Designing a minibinder against a MarR family protein

This site on a MarR family protein from Clostridium poses a problem of mixed chemistry. Its helices present aromatic and aliphatic side chains among polar groups, so a binder has to cover a greasy surface while accommodating charges and exposed backbone.

Target sequence: MIENNKVEYTESEYIEKLVSLFRALQKNFSDYFVEKTEQFGFSGSQLFSILAIYKNPEINIQELSKLLNLSKSTVSGIVDRLVDQGVIIREIPEENRRTVKLSLSQDFSKKFNVVEIRNEFFADIAKNASIDDLKEVVRGLEKFQELIDKSKK

Starting binder, 73 residues: MKLTLEEKIQRLAYFLYMFFPEKFKDLFPKVEEMVKNGASESELIKYLKETLGGEDKEKVYLMFFMFYLMFDD

The binder's fourth helix supplies most of the starting interface, with help from its first and third. Every structure and outcome here is computed, so the verdicts reflect predicted interface quality and no measured affinity. Each design is made from the current lead, initially the starting binder, and compared with it.

1. Leu69 to Lys is predicted to be deleterious. On the binder's fourth helix, the leucine rests against target Val114 and Ile117, whereas the lysine variant cannot be placed reliably. A charged amine is probably a poor partner for these hydrocarbon side chains, and the edit is dropped.

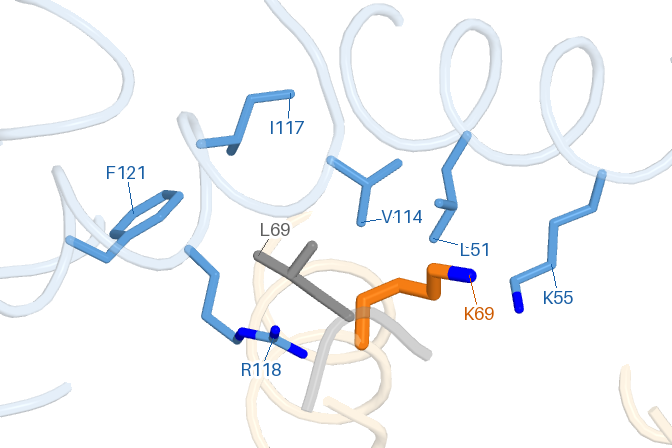
Leu69 to Lys near target Val114, Ile117 and Arg118, with the old side chain gray, the new one orange and target residues blue. These views use one predicted model apiece and draw its polar contacts as dashes; a bond that most other predictions lack is treated as absent in the text.

2. Tyr14 to Phe ranks better and becomes the current lead. This first-helix tyrosine only grazes target Phe22 and Gln26, and phenylalanine, lacking the hydroxyl, makes no consistent target contact. Binder Phe65 also loses its packing against target Phe48, so the contacts do not explain the gain.

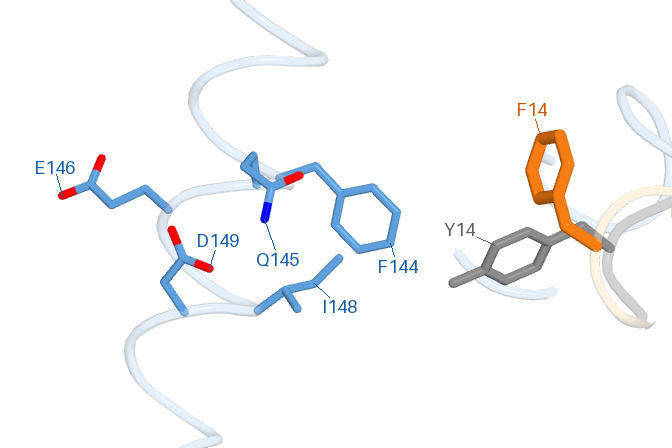
Tyr14 to Phe, with target Phe144, Gln145 and Ile148.

3. Phe65 to Gln with Leu69 to Pro comes out far behind in the prediction. In the current lead, binder Phe65 meets target Leu47, Leu51 and Phe121, while binder Leu69 meets target Val114, Ile117, Arg118 and Phe121. The variant has no dependable binding mode. Glutamine makes a greasy contact polar and proline may disrupt the helix, so either could be responsible.

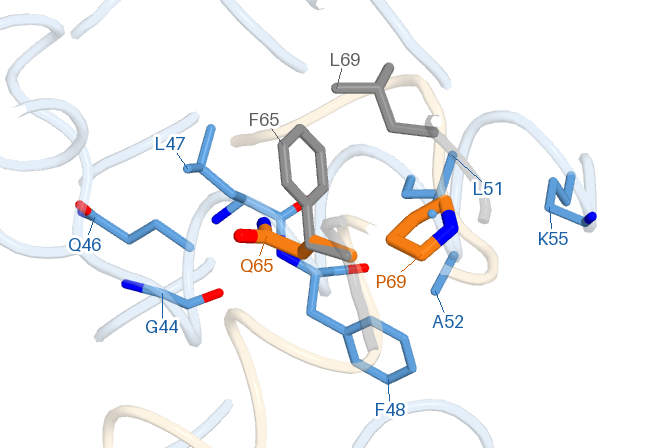
Phe65 to Gln and Leu69 to Pro, with target Leu47, Phe48 and Leu51.

4. Met66 to Lys ranks worse. The fourth-helix methionine lies against target Phe33 and Phe121. With lysine the binder shifts, and the new side chain touches target Ser30 and Val34 and forms a salt bridge with target Asp31. The ion pair apparently fails to repay the lost packing, which includes binder Leu62 against target Phe33.

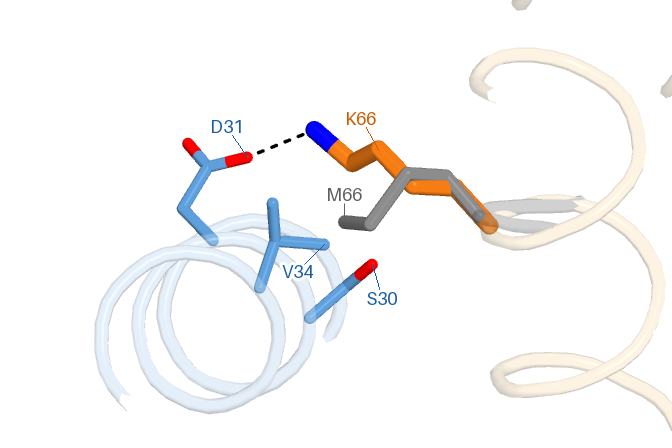
Met66 to Lys, with target Ser30, Asp31 and Val34.

5. Tyr68 to His is predicted to be beneficial and is carried forward. Near the end of the fourth helix, tyrosine contacts target Phe48 and Leu51. Histidine keeps the leucine contact and hydrogen bonds to target Lys55. A compact polar ring may suit this boundary between hydrophobic surface and charge.

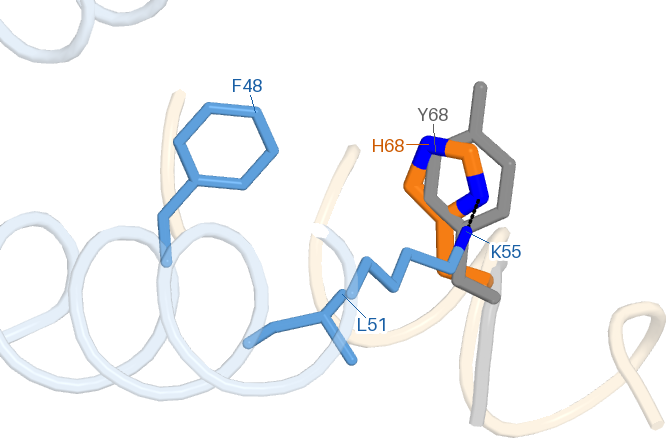
Tyr68 to His, with target Phe48, Leu51 and Lys55.

6. Phe19 to Tyr with His68 to Asp ranks far worse. On the first helix, phenylalanine sits against target Phe33, but tyrosine merely brushes target Gln26. Aspartate gives up histidine's contact with target Leu51 and, despite its charge, bonds to target Lys55 only through its own backbone. Both edits remove nonpolar packing, and their costs cannot be separated.

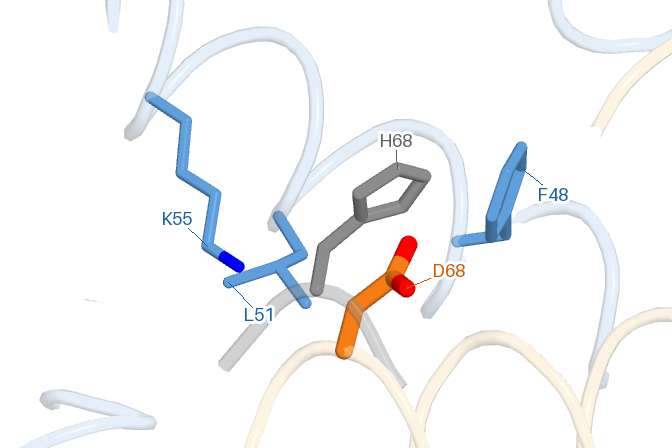
His68 to Asp, with target Phe48, Leu51 and Lys55.

7. Phe64 to Asn with Phe65 to Arg is predicted to be strongly deleterious. Binder Phe64 covers target Phe48, and its neighbor covers target Leu47, Leu51 and Phe121. With an amide and a charge replacing the rings, no convincing complex emerges, plausibly because this patch needs a nonpolar cover.

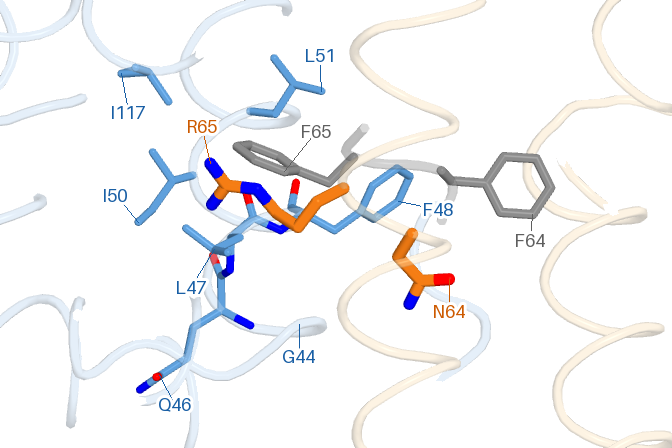
Phe64 to Asn and Phe65 to Arg, with target Leu47, Phe48 and Leu51.

8. Ile45 to Asn with Leu69 to Asn comes out far behind in the prediction. The third-helix isoleucine leans on target Phe48, and the leucine on target Val114, Ile117 and Arg118. The variant's placement is uncertain. Asparagine is costly to bury without hydrogen-bond partners, which could matter at either position.

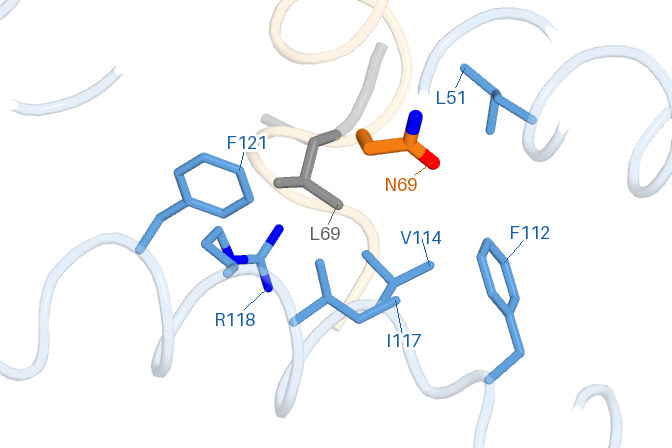
Leu69 to Asn, with target Val114, Ile117 and Arg118.

9. Tyr61 to Val with Leu62 to Gln ranks far worse. From the fourth helix, the tyrosine spans target Gly44, Ser45, Phe48, Leu68 and Leu70 and hydrogen bonds to the backbone of target Leu68. Binder Leu62 meets target Phe33, Val34 and Thr37. The variant cannot be positioned with confidence, perhaps because valine lacks the ring's reach and hydroxyl, although the polar glutamine may contribute.

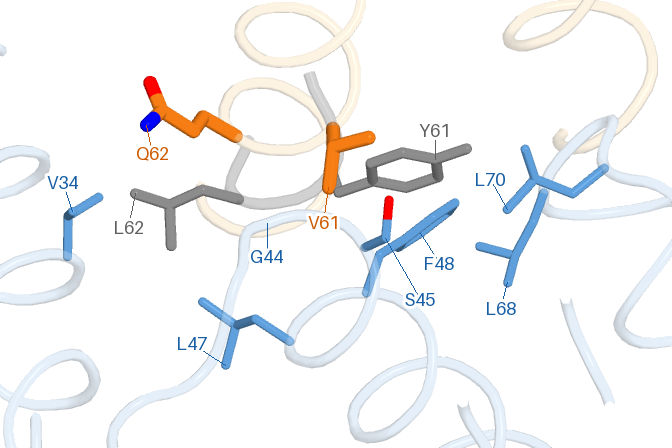
Tyr61 to Val and Leu62 to Gln, with target Val34, Phe48 and Leu68.

10. Lys59 to Leu with Tyr61 to Gln is predicted to be strongly deleterious. The lysine touches target Val34, a modest role beside the tyrosine's broad packing and backbone bond, and the variant has no reliable pose. Losing binder Tyr61 is the likely cause, being shared with the previous design, but neither isolates it.

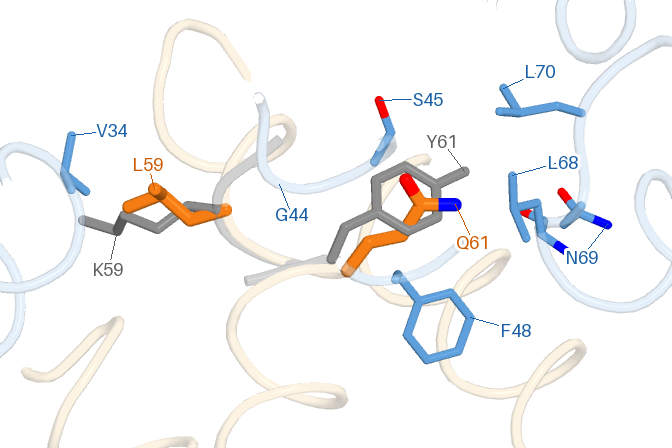
Lys59 to Leu and Tyr61 to Gln, with target Val34, Phe48 and Leu68.

11. Leu62 to Gly ranks worse. Packing against target Phe33, Val34 and Thr37 dwindles to a glancing contact with target Gly44, and binder Lys59 and Phe65 lose target Val34 and Phe121, respectively. Glycine probably leaves a gap and may also loosen the helix.

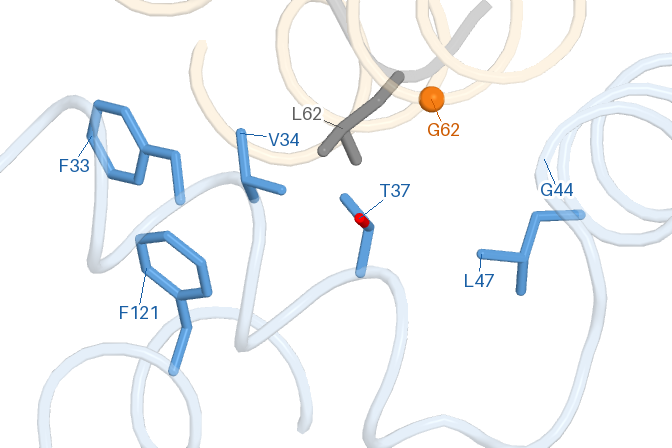
Leu62 to Gly, with target Phe33, Val34 and Thr37.

12. His68 to Trp comes out behind in the prediction. Tryptophan keeps target Leu51 and spreads onto target Tyr54, Lys55, Phe112 and Val114. However, histidine's hydrogen bond disappears and binder Leu69 loses target Val114. The larger ring seems to gain surface at its neighbor's expense.

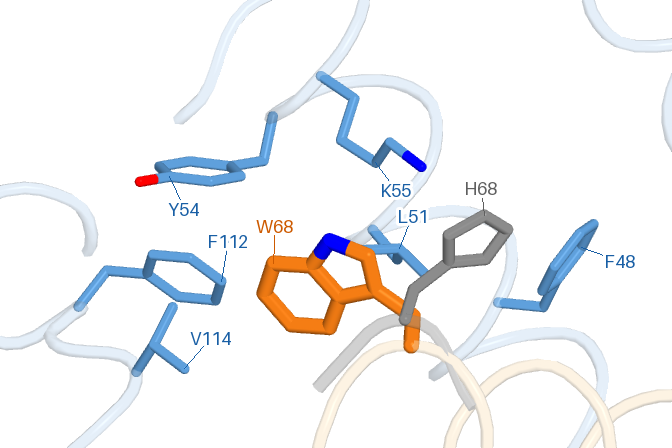
His68 to Trp, with target Leu51, Tyr54, Lys55 and Val114.

13. Leu69 to Phe is predicted to be deleterious. The ring retains target Val114, Ile117 and Arg118 and adds target Phe121, but the binder's backbone hydrogen bond to the arginine goes and first-helix contacts rearrange. Hydrophobicity alone appears insufficient here, and a broad, flat ring may fit less well than leucine.

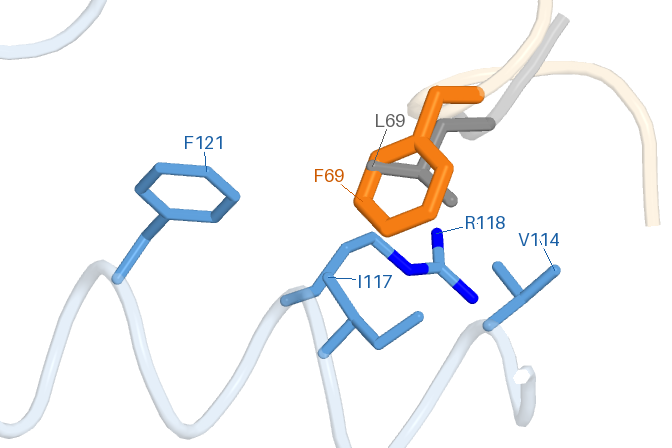
Leu69 to Phe, with target Val114, Ile117, Arg118 and Phe121.

14. Leu69 to Gln ranks far worse. Glutamine hydrogen bonds to the backbone of target Val114, Val115 and Ile117 and touches target Phe33 and Val115, but leucine's packing against target Val114, Ile117 and Arg118 is gone. As with lysine, a polar end group seems a poor substitute for hydrocarbon, even when it finds partners.

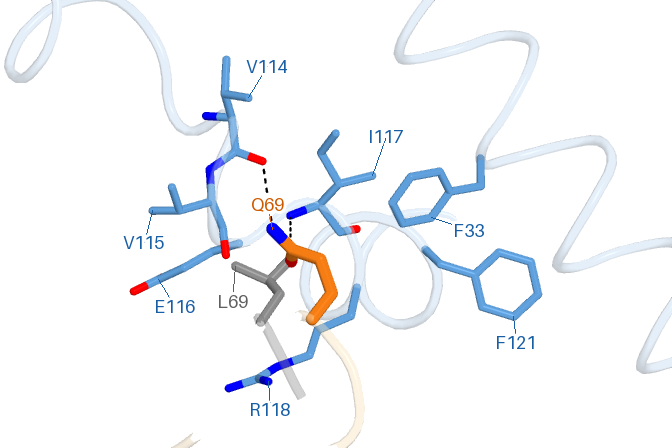
Leu69 to Gln, with target Phe33, Val114, Val115 and Ile117.

15. Ile45 to Tyr comes out far behind in the prediction. Isoleucine rests on target Phe48, while the tyrosine variant yields no trustworthy arrangement. Binder Tyr61 and Phe64 already contact that same target ring, so there may be no room for another aromatic side chain.

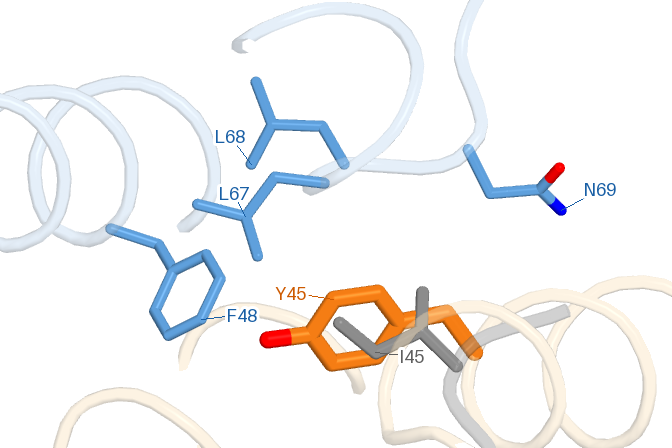
Ile45 to Tyr, with target Phe48, Leu67 and Leu68.

16. Met18 to Ala with Leu69 to Ile comes out ahead in the prediction, and both edits enter the current lead. On the first helix, alanine trades methionine's contacts with target Phe29 and Phe33 for target Gln26, and its backbone bonds to target Ser30. Binder Phe14 now engages target Phe22 and Gln26. Isoleucine keeps leucine's packing partners but loses the backbone bond to target Arg118. The smaller alanine may let its helix settle differently, though neither edit can be credited alone.

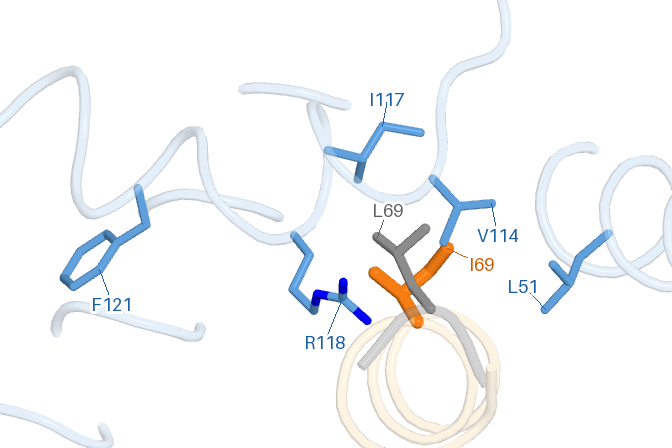
Leu69 to Ile, with target Val114, Ile117 and Arg118.

17. Glu58 to Val is predicted to be strongly deleterious. This fourth-helix glutamate hydrogen bonds to the backbone of target Gly44 and Ser45 and to that serine's side chain. These residues begin a helix, where free backbone amides welcome a carboxylate. Valine cannot supply such a cap, which probably explains why the variant finds no clear pose.

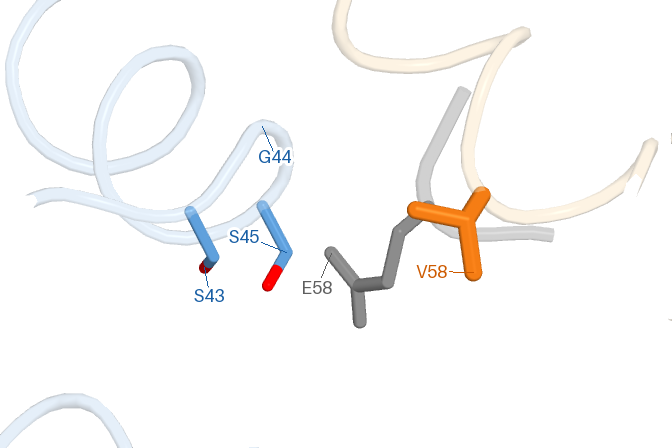
Glu58 to Val, with target Ser43, Gly44 and Ser45.

18. Leu62 to Gly with Met66 to Ile ranks worse. Glycine gives up target Val34 and only skims target Gly44, while isoleucine keeps methionine's contact with target Phe33 and adds target Thr37. Since glycine alone was deleterious in an earlier lead, it is the likelier cause, and isoleucine's own effect remains unknown.

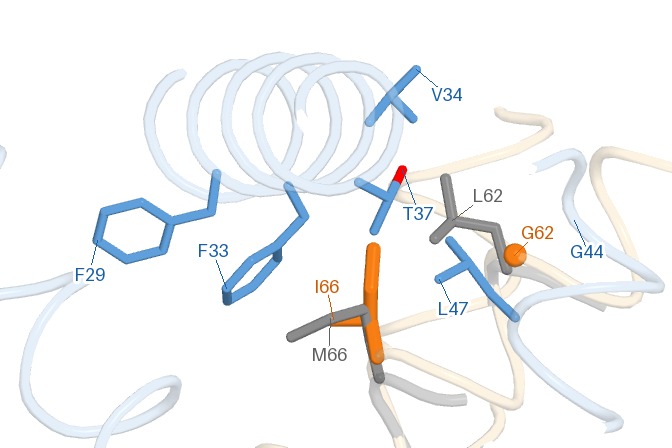
Leu62 to Gly and Met66 to Ile, with target Phe33, Val34 and Thr37.

19. Glu50 to Asp is predicted to be neutral, leaving the current lead unchanged. Neither side chain at this third-helix position contacts the target consistently, so shortening it while keeping the charge presumably disturbs little.

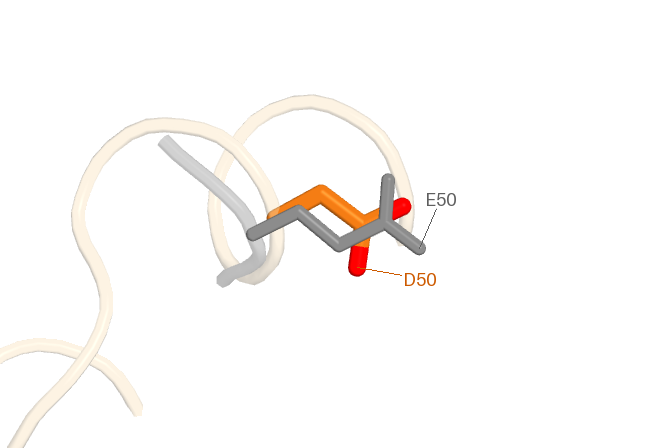
Glu50 to Asp, with no target residue close enough to be drawn.

The best overall is design 16, which carries Tyr14 to Phe, Met18 to Ala, Tyr68 to His and Leu69 to Ile. It ranks far better than the starting binder, and its interface is predicted with confidence.

Final sequence: MKLTLEEKIQRLAFFLYAFFPEKFKDLFPKVEEMVKNGASESELIKYLKETLGGEDKEKVYLMFFMFHIMFDD

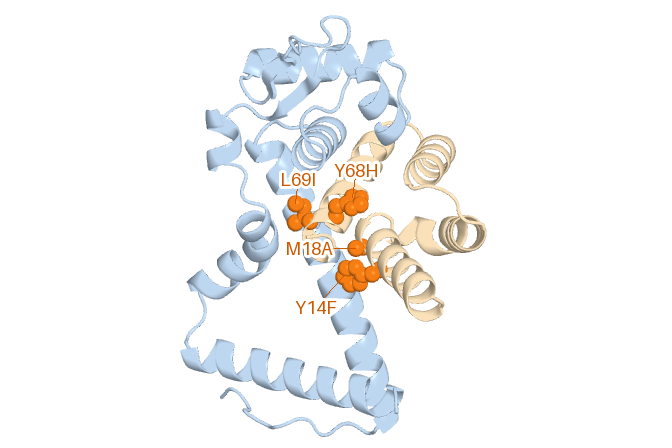
The final complex, with the target pale blue, the binder pale orange and side chains that differ from the start as orange spheres.

Against this target, the predictions favor a hydrophobic fourth-helix face with a few well-placed polar groups. Binder Tyr61 and Phe64, joined by a compact Ile45 from the third helix, gather around target Phe48, and binder Phe65 covers target Leu47 and Leu51, although these binder aromatics were changed only in paired edits. Binder positions 62 and 66 favor nonpolar side chains that reach target Val34 and Phe33, and position 69 favors a branched aliphatic one against target Val114 and Ile117. The clearest polar requirement is the carboxylate of binder Glu58 at target Gly44 and Ser45.

Around this core, the predictions favor phenylalanine at binder position 14 and accommodate alanine at 18. Histidine is preferred to larger rings at binder position 68, even though its hydrogen bond is absent from the final model, where binder Asp72 and Asp73 form salt bridges with target Lys55 and Arg118, respectively. The predictions disfavor polar or charged replacements in the hydrophobic face, glycine at binder position 62, aromatic bulk at 45 or 69, and loss of the glutamate at 58.